# Editing a minibinder against RaiA

The target is the ribosome-associated translation inhibitor RaiA from Psychrilyobacter.

Target sequence: MRTIIRGRHLEVTEGIRNYAEKRFGKLETYFNNIDETEVVLKYEDKKVYGVEVIVNTKGNKYIAKTKGGELYAEIDRAKEKIKGVLTKEKKKIIDGKREEKIENE

Starting binder: SEAARRRLRELKARLAALERQVDPDGRPRYSDPPGIAGQYQNLFADLLAFARETGSEEAREAAESMRRTLDRLFDILAALQ

In silico complex, binder last:
Amino acid sequence: MRTIIRGRHLEVTEGIRNYAEKRFGKLETYFNNIDETEVVLKYEDKKVYGVEVIVNTKGNKYIAKTKGGELYAEIDRAKEKIKGVLTKEKKKIIDGKREEKIENE
Amino acid sequence: SEAARRRLRELKARLAALERQVDPDGRPRYSDPPGIAGQYQNLFADLLAFARETGSEEAREAAESMRRTLDRLFDILAALQ
């Protein structure tokens, strides 16, 4: 599994990169079949930060987005949001039921 | 311009105030690391945006002066899990 941290109109410092990598590197604890996690950190005008998380598994893509005034808080919120999505998907697999996945793009 | 010089003074005053909240090693003097880290990140972004808008070398230098402390603060946040 790869975790990729990218900036958009925002300089990704070593500290922010390490923070995000630690938060999203834990997703393997909740879901084993992740091929790649891409995290885009954005600075939007007027002190608004955006965080977009894209998790790719074999054949599936899961996305979470957050926006707010403190970058670290939005990173945390995005991690919790995508964790919820992946946890629900893991429950479906454990219960032995397979349903066609619905994915917002 | 006068408005730009006034804005730069305000940004640098914010930096001085934040620097009083950390010790020489970049660690928070108080027990609010998330709040201090958030304020550092916001000021870092504001200084860089101001530097891009105005061409101010002084603003870019101020932003660079924050980098080590900002990285330290985020390392501290990462360890609080």

All structures and binding outcomes here are computer predictions, not lab measurements.

## Around the target's Tyr72 and Tyr19

The first variant, P34E, outperforms the starting design in silico. Pro34, in the binder's second helix, rests against the target's Tyr72, and Glu34 does the same. Elsewhere, the binder's Asn42 gains a backbone hydrogen bond with target Tyr49, while its Asp46 stops packing against target Lys47. These shifts offer no clear explanation for the gain. The variant becomes the baseline, the best design so far, on which further edits are made.

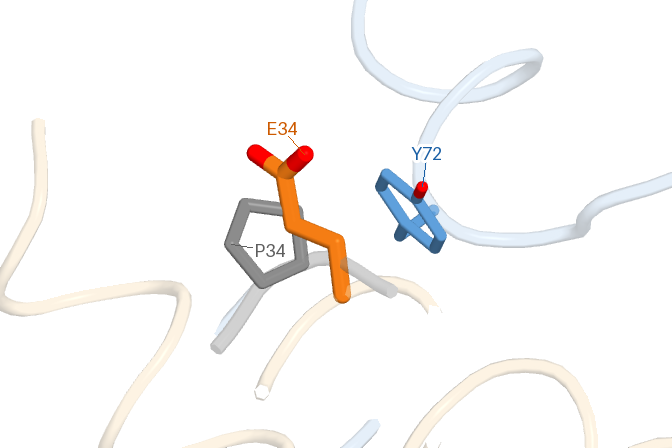
P34E beside target Tyr72, with the old side chain in gray, the new one in orange and the target in blue. Dashes in these pictures mark polar contacts in a single prediction; only those that persist from model to model count as bonds in the text.

A78Y, in the binder's third helix, ranks lower than the baseline. Ala78 sits against target Tyr19 and makes a backbone hydrogen bond to target Lys22. Tyrosine touches both and also hydrogen bonds to Lys22, so contact is hardly lacking. The site may simply suit a small side chain better, and alanine stays.

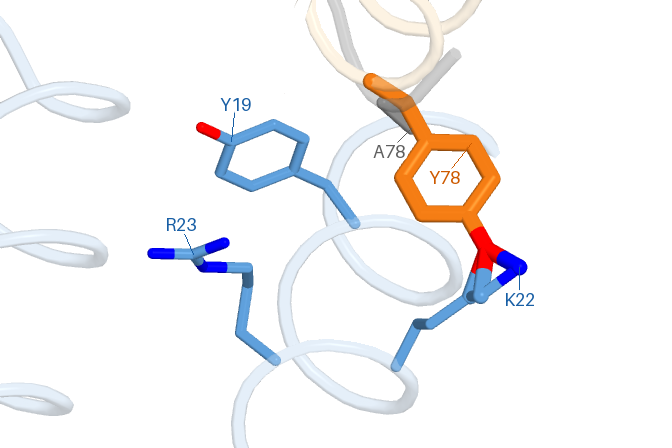
A78Y with target Tyr19, Lys22 and Arg23.

## Along the binder's second and third helices

P24G/N42H/F44Y is computed to be highly unfavorable. In the baseline, the binder's loop residue Pro24 has no steady contact with the target, Asn42 lies against target Lys47 and hydrogen bonds to Tyr49, and Phe44 covers target Glu11 and Thr13. The variant cannot be placed reliably on the target, so its contacts are unknown and no single edit can be blamed.

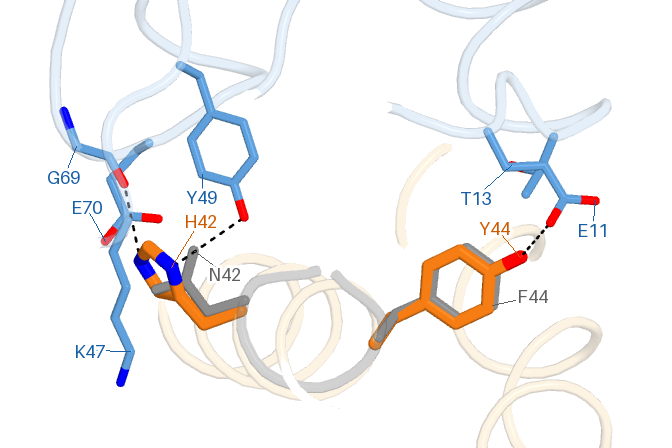
N42H and F44Y with target Glu11, Thr13, Lys47, Tyr49, Gly69 and Glu70.

With E34D, predicted binding is far weaker. Where Glu34 leans on target Tyr72, the aspartate version yields no trustworthy complex. The edit keeps the charge and removes just one methylene group. Aspartate may hold its carboxylate too close to the backbone and offer the aromatic ring too little nonpolar surface.

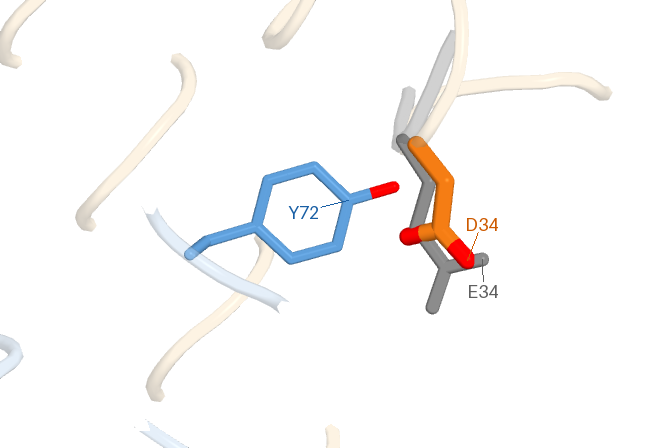
E34D next to target Tyr72.

F74Y is predicted to be harmless, ranking about level with the baseline. Either ring at this third-helix position nestles among the target's Gly15, Ile16, Tyr19 and Tyr72. The added hydroxyl finds no hydrogen bond partner on the target, which suggests that the ring does the work. The baseline keeps Phe74.

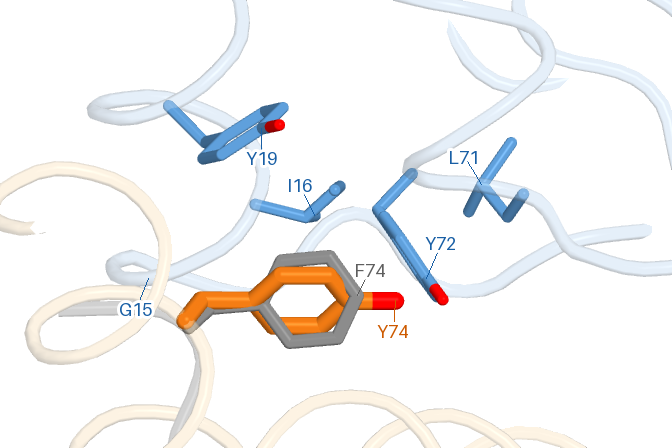
F74Y among target Gly15, Ile16, Tyr19, Leu71 and Tyr72.

E34D/L77W/Q81Y underperforms badly in silico. Before the edits, the binder's Glu34 touches target Tyr72, Leu77 spans target Tyr19 and Tyr72, and the terminal Gln81 only grazes target Arg23 and Lys26. Afterward, no dependable binding mode emerges. E34D alone is enough to cause such a drop, so this says little about the two aromatic edits.

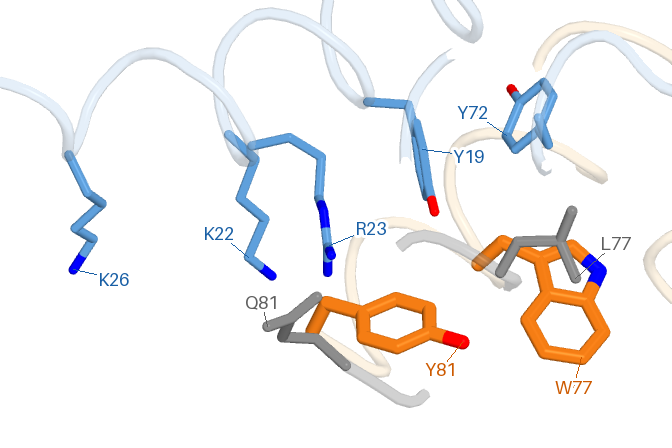
L77W and Q81Y with target Tyr19, Lys22, Arg23, Lys26 and Tyr72.

E34D/F44L/L77M ranks far lower, and its placement on the target is uncertain. F44L removes the ring that lies over target Glu11 and Thr13, while L77M puts a more flexible chain where leucine meets target Tyr19 and Tyr72. Both edits keep hydrophobic character, but Asp34 again masks whatever they do. The baseline still carries only P34E.

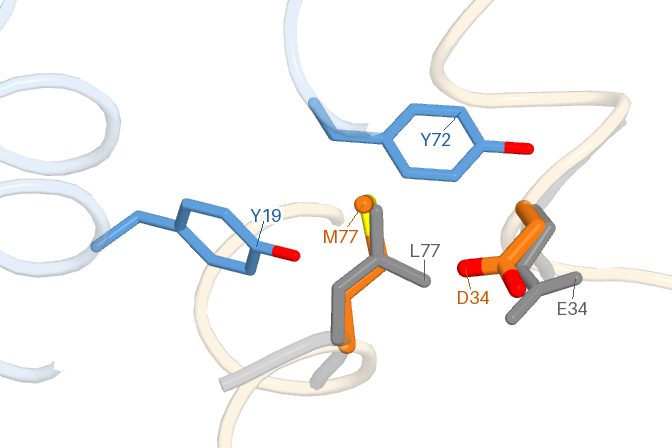
L77M and E34D, overlaid on the baseline's pose, with target Tyr19 and Tyr72.

## The target's Tyr49 strand and Thr13 loop

N42H/A45V is predicted to be helpful. Like the asparagine it replaces, the binder's His42 packs against target Lys47 and Tyr49 and hydrogen bonds to Tyr49. It gives up a backbone hydrogen bond with that tyrosine but reaches a neighboring target loop, bonding to Glu70 and the backbone of Gly69. Val45 keeps alanine's contact with target Tyr43, using a larger nonpolar group.

Nearby, the binder's Gln41 and Asp46 lose hydrogen bonds to target Tyr49 and Tyr43, respectively. Histidine's new reach is a plausible source of the gain, though the two edits are not tested separately. Both join the baseline.

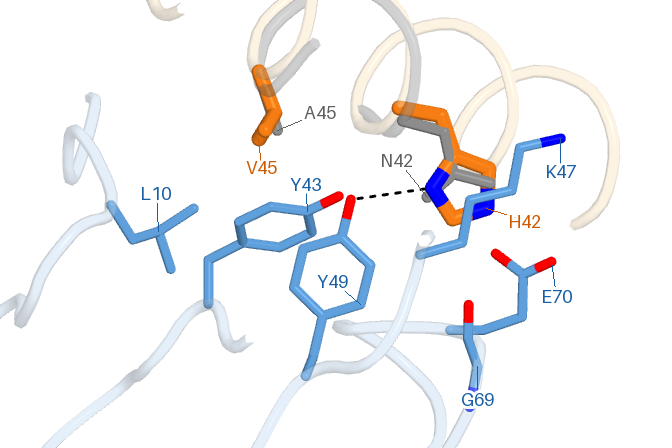
N42H/A45V with target Leu10, Tyr43, Lys47, Tyr49, Gly69 and Glu70.

For V45L/D71S/Q81Y, predicted binding is much weaker, and no convincing complex forms. In the baseline, Val45 meets target Tyr43 and Gln81 rests on target Arg23. The binder's Asp71 hydrogen bonds to target Thr13 and the backbone of Gly15, where a target helix begins. Exposed backbone NH groups at a helix start suit a carboxylate, so a short, neutral serine may be a poor substitute, though the other edits could also contribute.

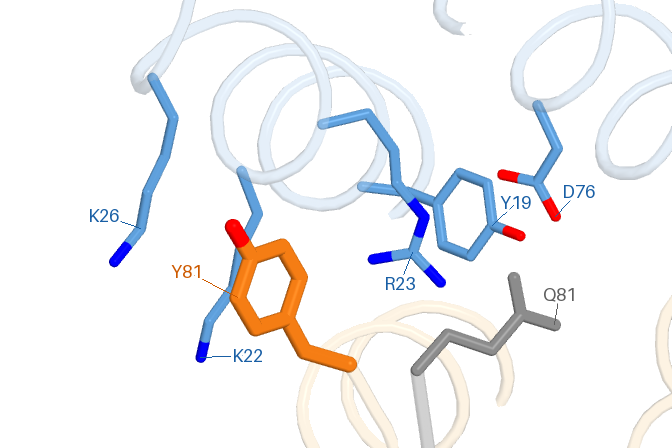
Q81Y with target Tyr19, Lys22, Arg23, Lys26 and Asp76.

L48V/D71H/F74Y is computed to be strongly unfavorable, leaving the binder's position unresolved. F74Y is neutral on its own in the earlier baseline, so suspicion falls on the other two. Valine shortens the side chain that reaches target Glu11 and is less at home in a helix than leucine. Histidine removes the carboxylate facing target Thr13 and Gly15.

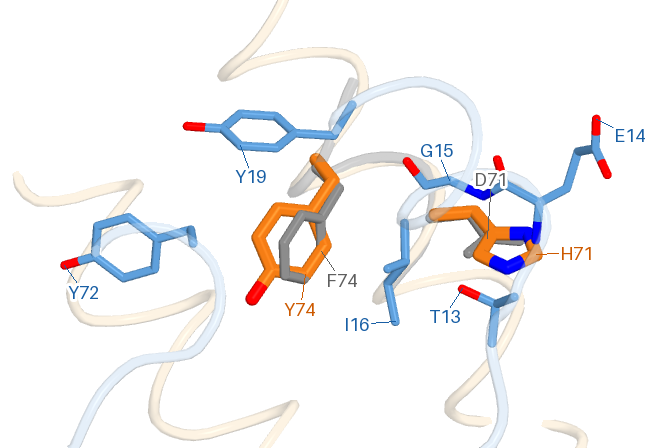
F74Y and D71H, overlaid on the baseline's pose, with target Thr13, Glu14, Gly15, Ile16, Tyr19 and Tyr72.

## The target's stretch from Gly69 to Tyr72

E34P, which restores the starting residue, ranks higher and is carried forward. Proline touches target Tyr72 just as glutamate does, and the binder's Asp71 picks up a contact with target Glu14. The contacts do not explain why the opposite swap helps earlier. The binder now has His42 and Val45, so the preference at position 34 may depend on the rest of the helix.

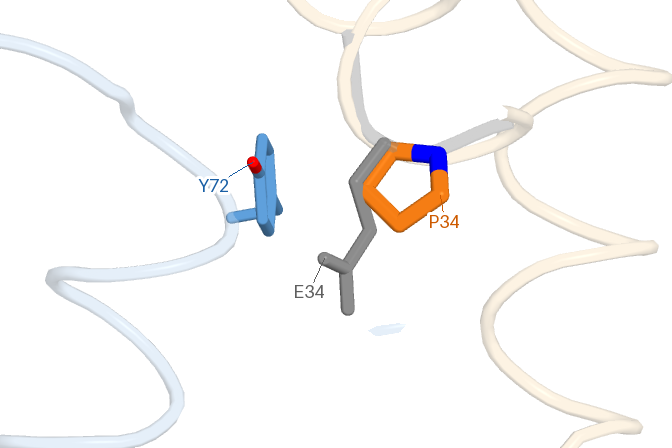
E34P beside target Tyr72.

H42F is predicted to be very harmful. Phenylalanine still lies against target Lys47 and Tyr49 and also touches Gly69, but histidine's hydrogen bonds to Tyr49, Glu70 and the Gly69 backbone all vanish. The binder's Arg67 also loses contact with target Thr13. This single edit suggests that a ring alone is insufficient here, and that histidine's polar nitrogens matter.

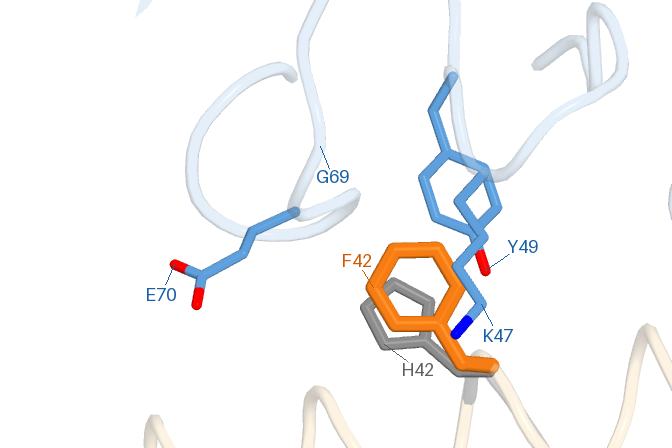
H42F with target Lys47, Tyr49, Gly69 and Glu70.

## The binder's third helix and its neighbors

L77P ranks far below the baseline, with no reliable bound arrangement. Leu77 supplies a hydrophobic surface to target Tyr19 and Tyr72. Proline lacks both that reach and the backbone NH needed for helical hydrogen bonding, so it probably distorts the end of the binder's helix as well.

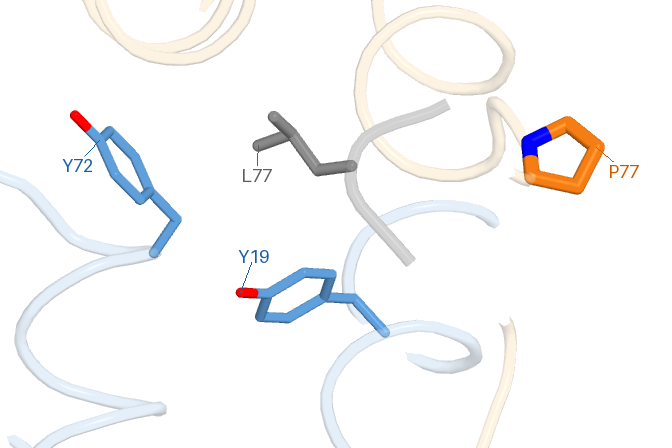
L77P, overlaid on the baseline's pose, with target Tyr19 and Tyr72.

P34A/F74Y/Q81T outperforms the baseline in silico, and all three edits are kept. Ala34 still meets target Tyr72, and Tyr74 holds the same place among target Gly15, Ile16, Tyr19 and Tyr72. Thr81 retains the hydrogen bond that Gln81 makes to target Arg23, without the accompanying packing. The binder's Leu48 gains contact with target Glu11, while its Asp71 loses contact with target Glu14. These modest changes single out no edit as the cause.

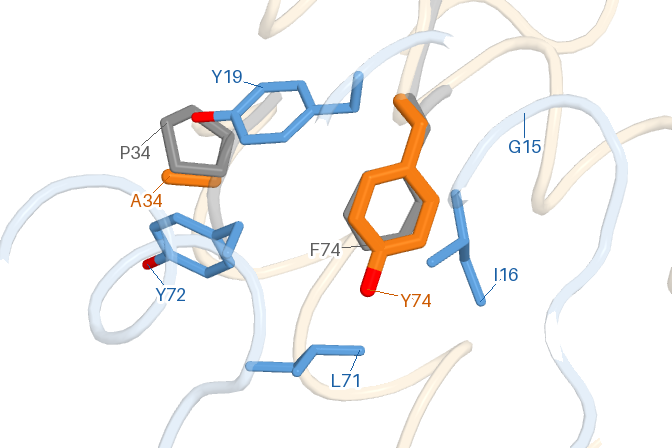
F74Y and P34A with target Gly15, Ile16, Tyr19, Leu71 and Tyr72.

V45Y/D71T makes predicted binding far weaker, and the variant has no well-defined seat on the target. Val45 fits against target Tyr43 and Tyr49, where another bulky ring may not find room. Threonine replaces the aspartate that bonds to target Thr13 and Gly15. Either change could be responsible.

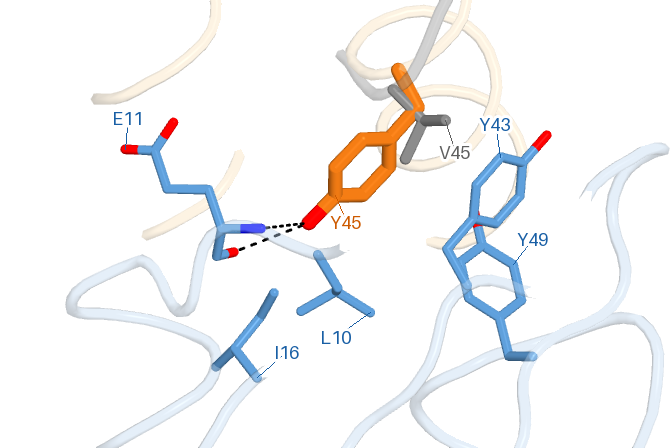
V45Y with target Leu10, Glu11, Ile16, Tyr43 and Tyr49.

Y74F/L77F/A79S underperforms by a wide margin in silico. Phe74 keeps tyrosine's packing partners, and Ser79, like alanine, only brushes target Lys22. Phe77 stays on target Tyr19 and gains a backbone hydrogen bond to target Arg23, but it loses leucine's contact with target Tyr72. That makes position 77 the likeliest cause, although the variant does not isolate it.

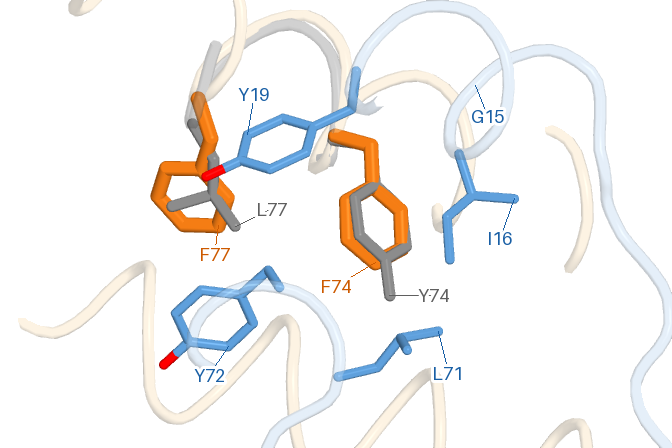
Y74F and L77F with target Gly15, Ile16, Tyr19, Leu71 and Tyr72.

## The whole interface

The best design overall carries P34A/N42H/A45V/F74Y/Q81T relative to the start. It ranks far higher than the starting design, and its interface is predicted with confidence.

Final binder: SEAARRRLRELKARLAALERQVDPDGRPRYSDPAGIAGQYQHLFVDLLAFARETGSEEAREAAESMRRTLDRLYDILAALT

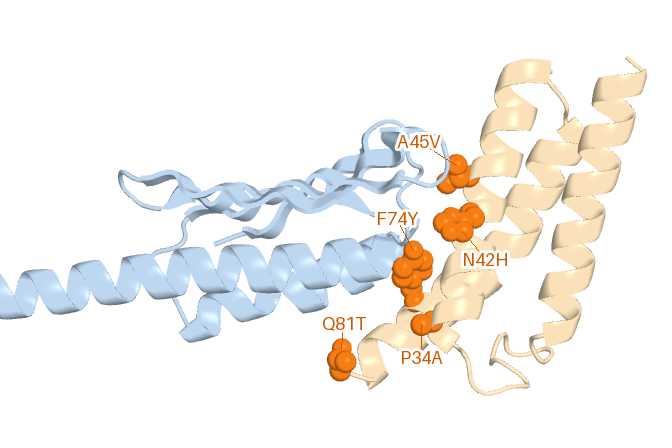
The final complex, with the target in pale blue, the binder in pale orange and side chains that differ from the start as orange spheres.

The predictions favor a binder that pairs nonpolar packing with well-placed hydrogen bonds. Against the target's Tyr19 and Tyr72 patch, they favor phenylalanine or tyrosine at binder position 74, leucine at 77 and a small alanine at 78. Binder position 34 can meet Tyr72 with alanine, proline or glutamate, depending on context.

At the target's Tyr43 and Tyr49, the favored binder pair is a compact valine at 45 and a histidine at 42, which also hydrogen bonds to the target's Gly69 loop. Around target Glu11 and Thr13, the binder retains packing from Phe44 and Leu48, a salt bridge from Arg67 and hydrogen bonds from Asp71. Every variant that replaces Asp71 ranks far lower, though always with other edits present.

The clearest things to avoid in the binder, each computed to be unfavorable as a single edit, are aspartate at 34, phenylalanine at 42, proline at 77 and, less severely, tyrosine at 78.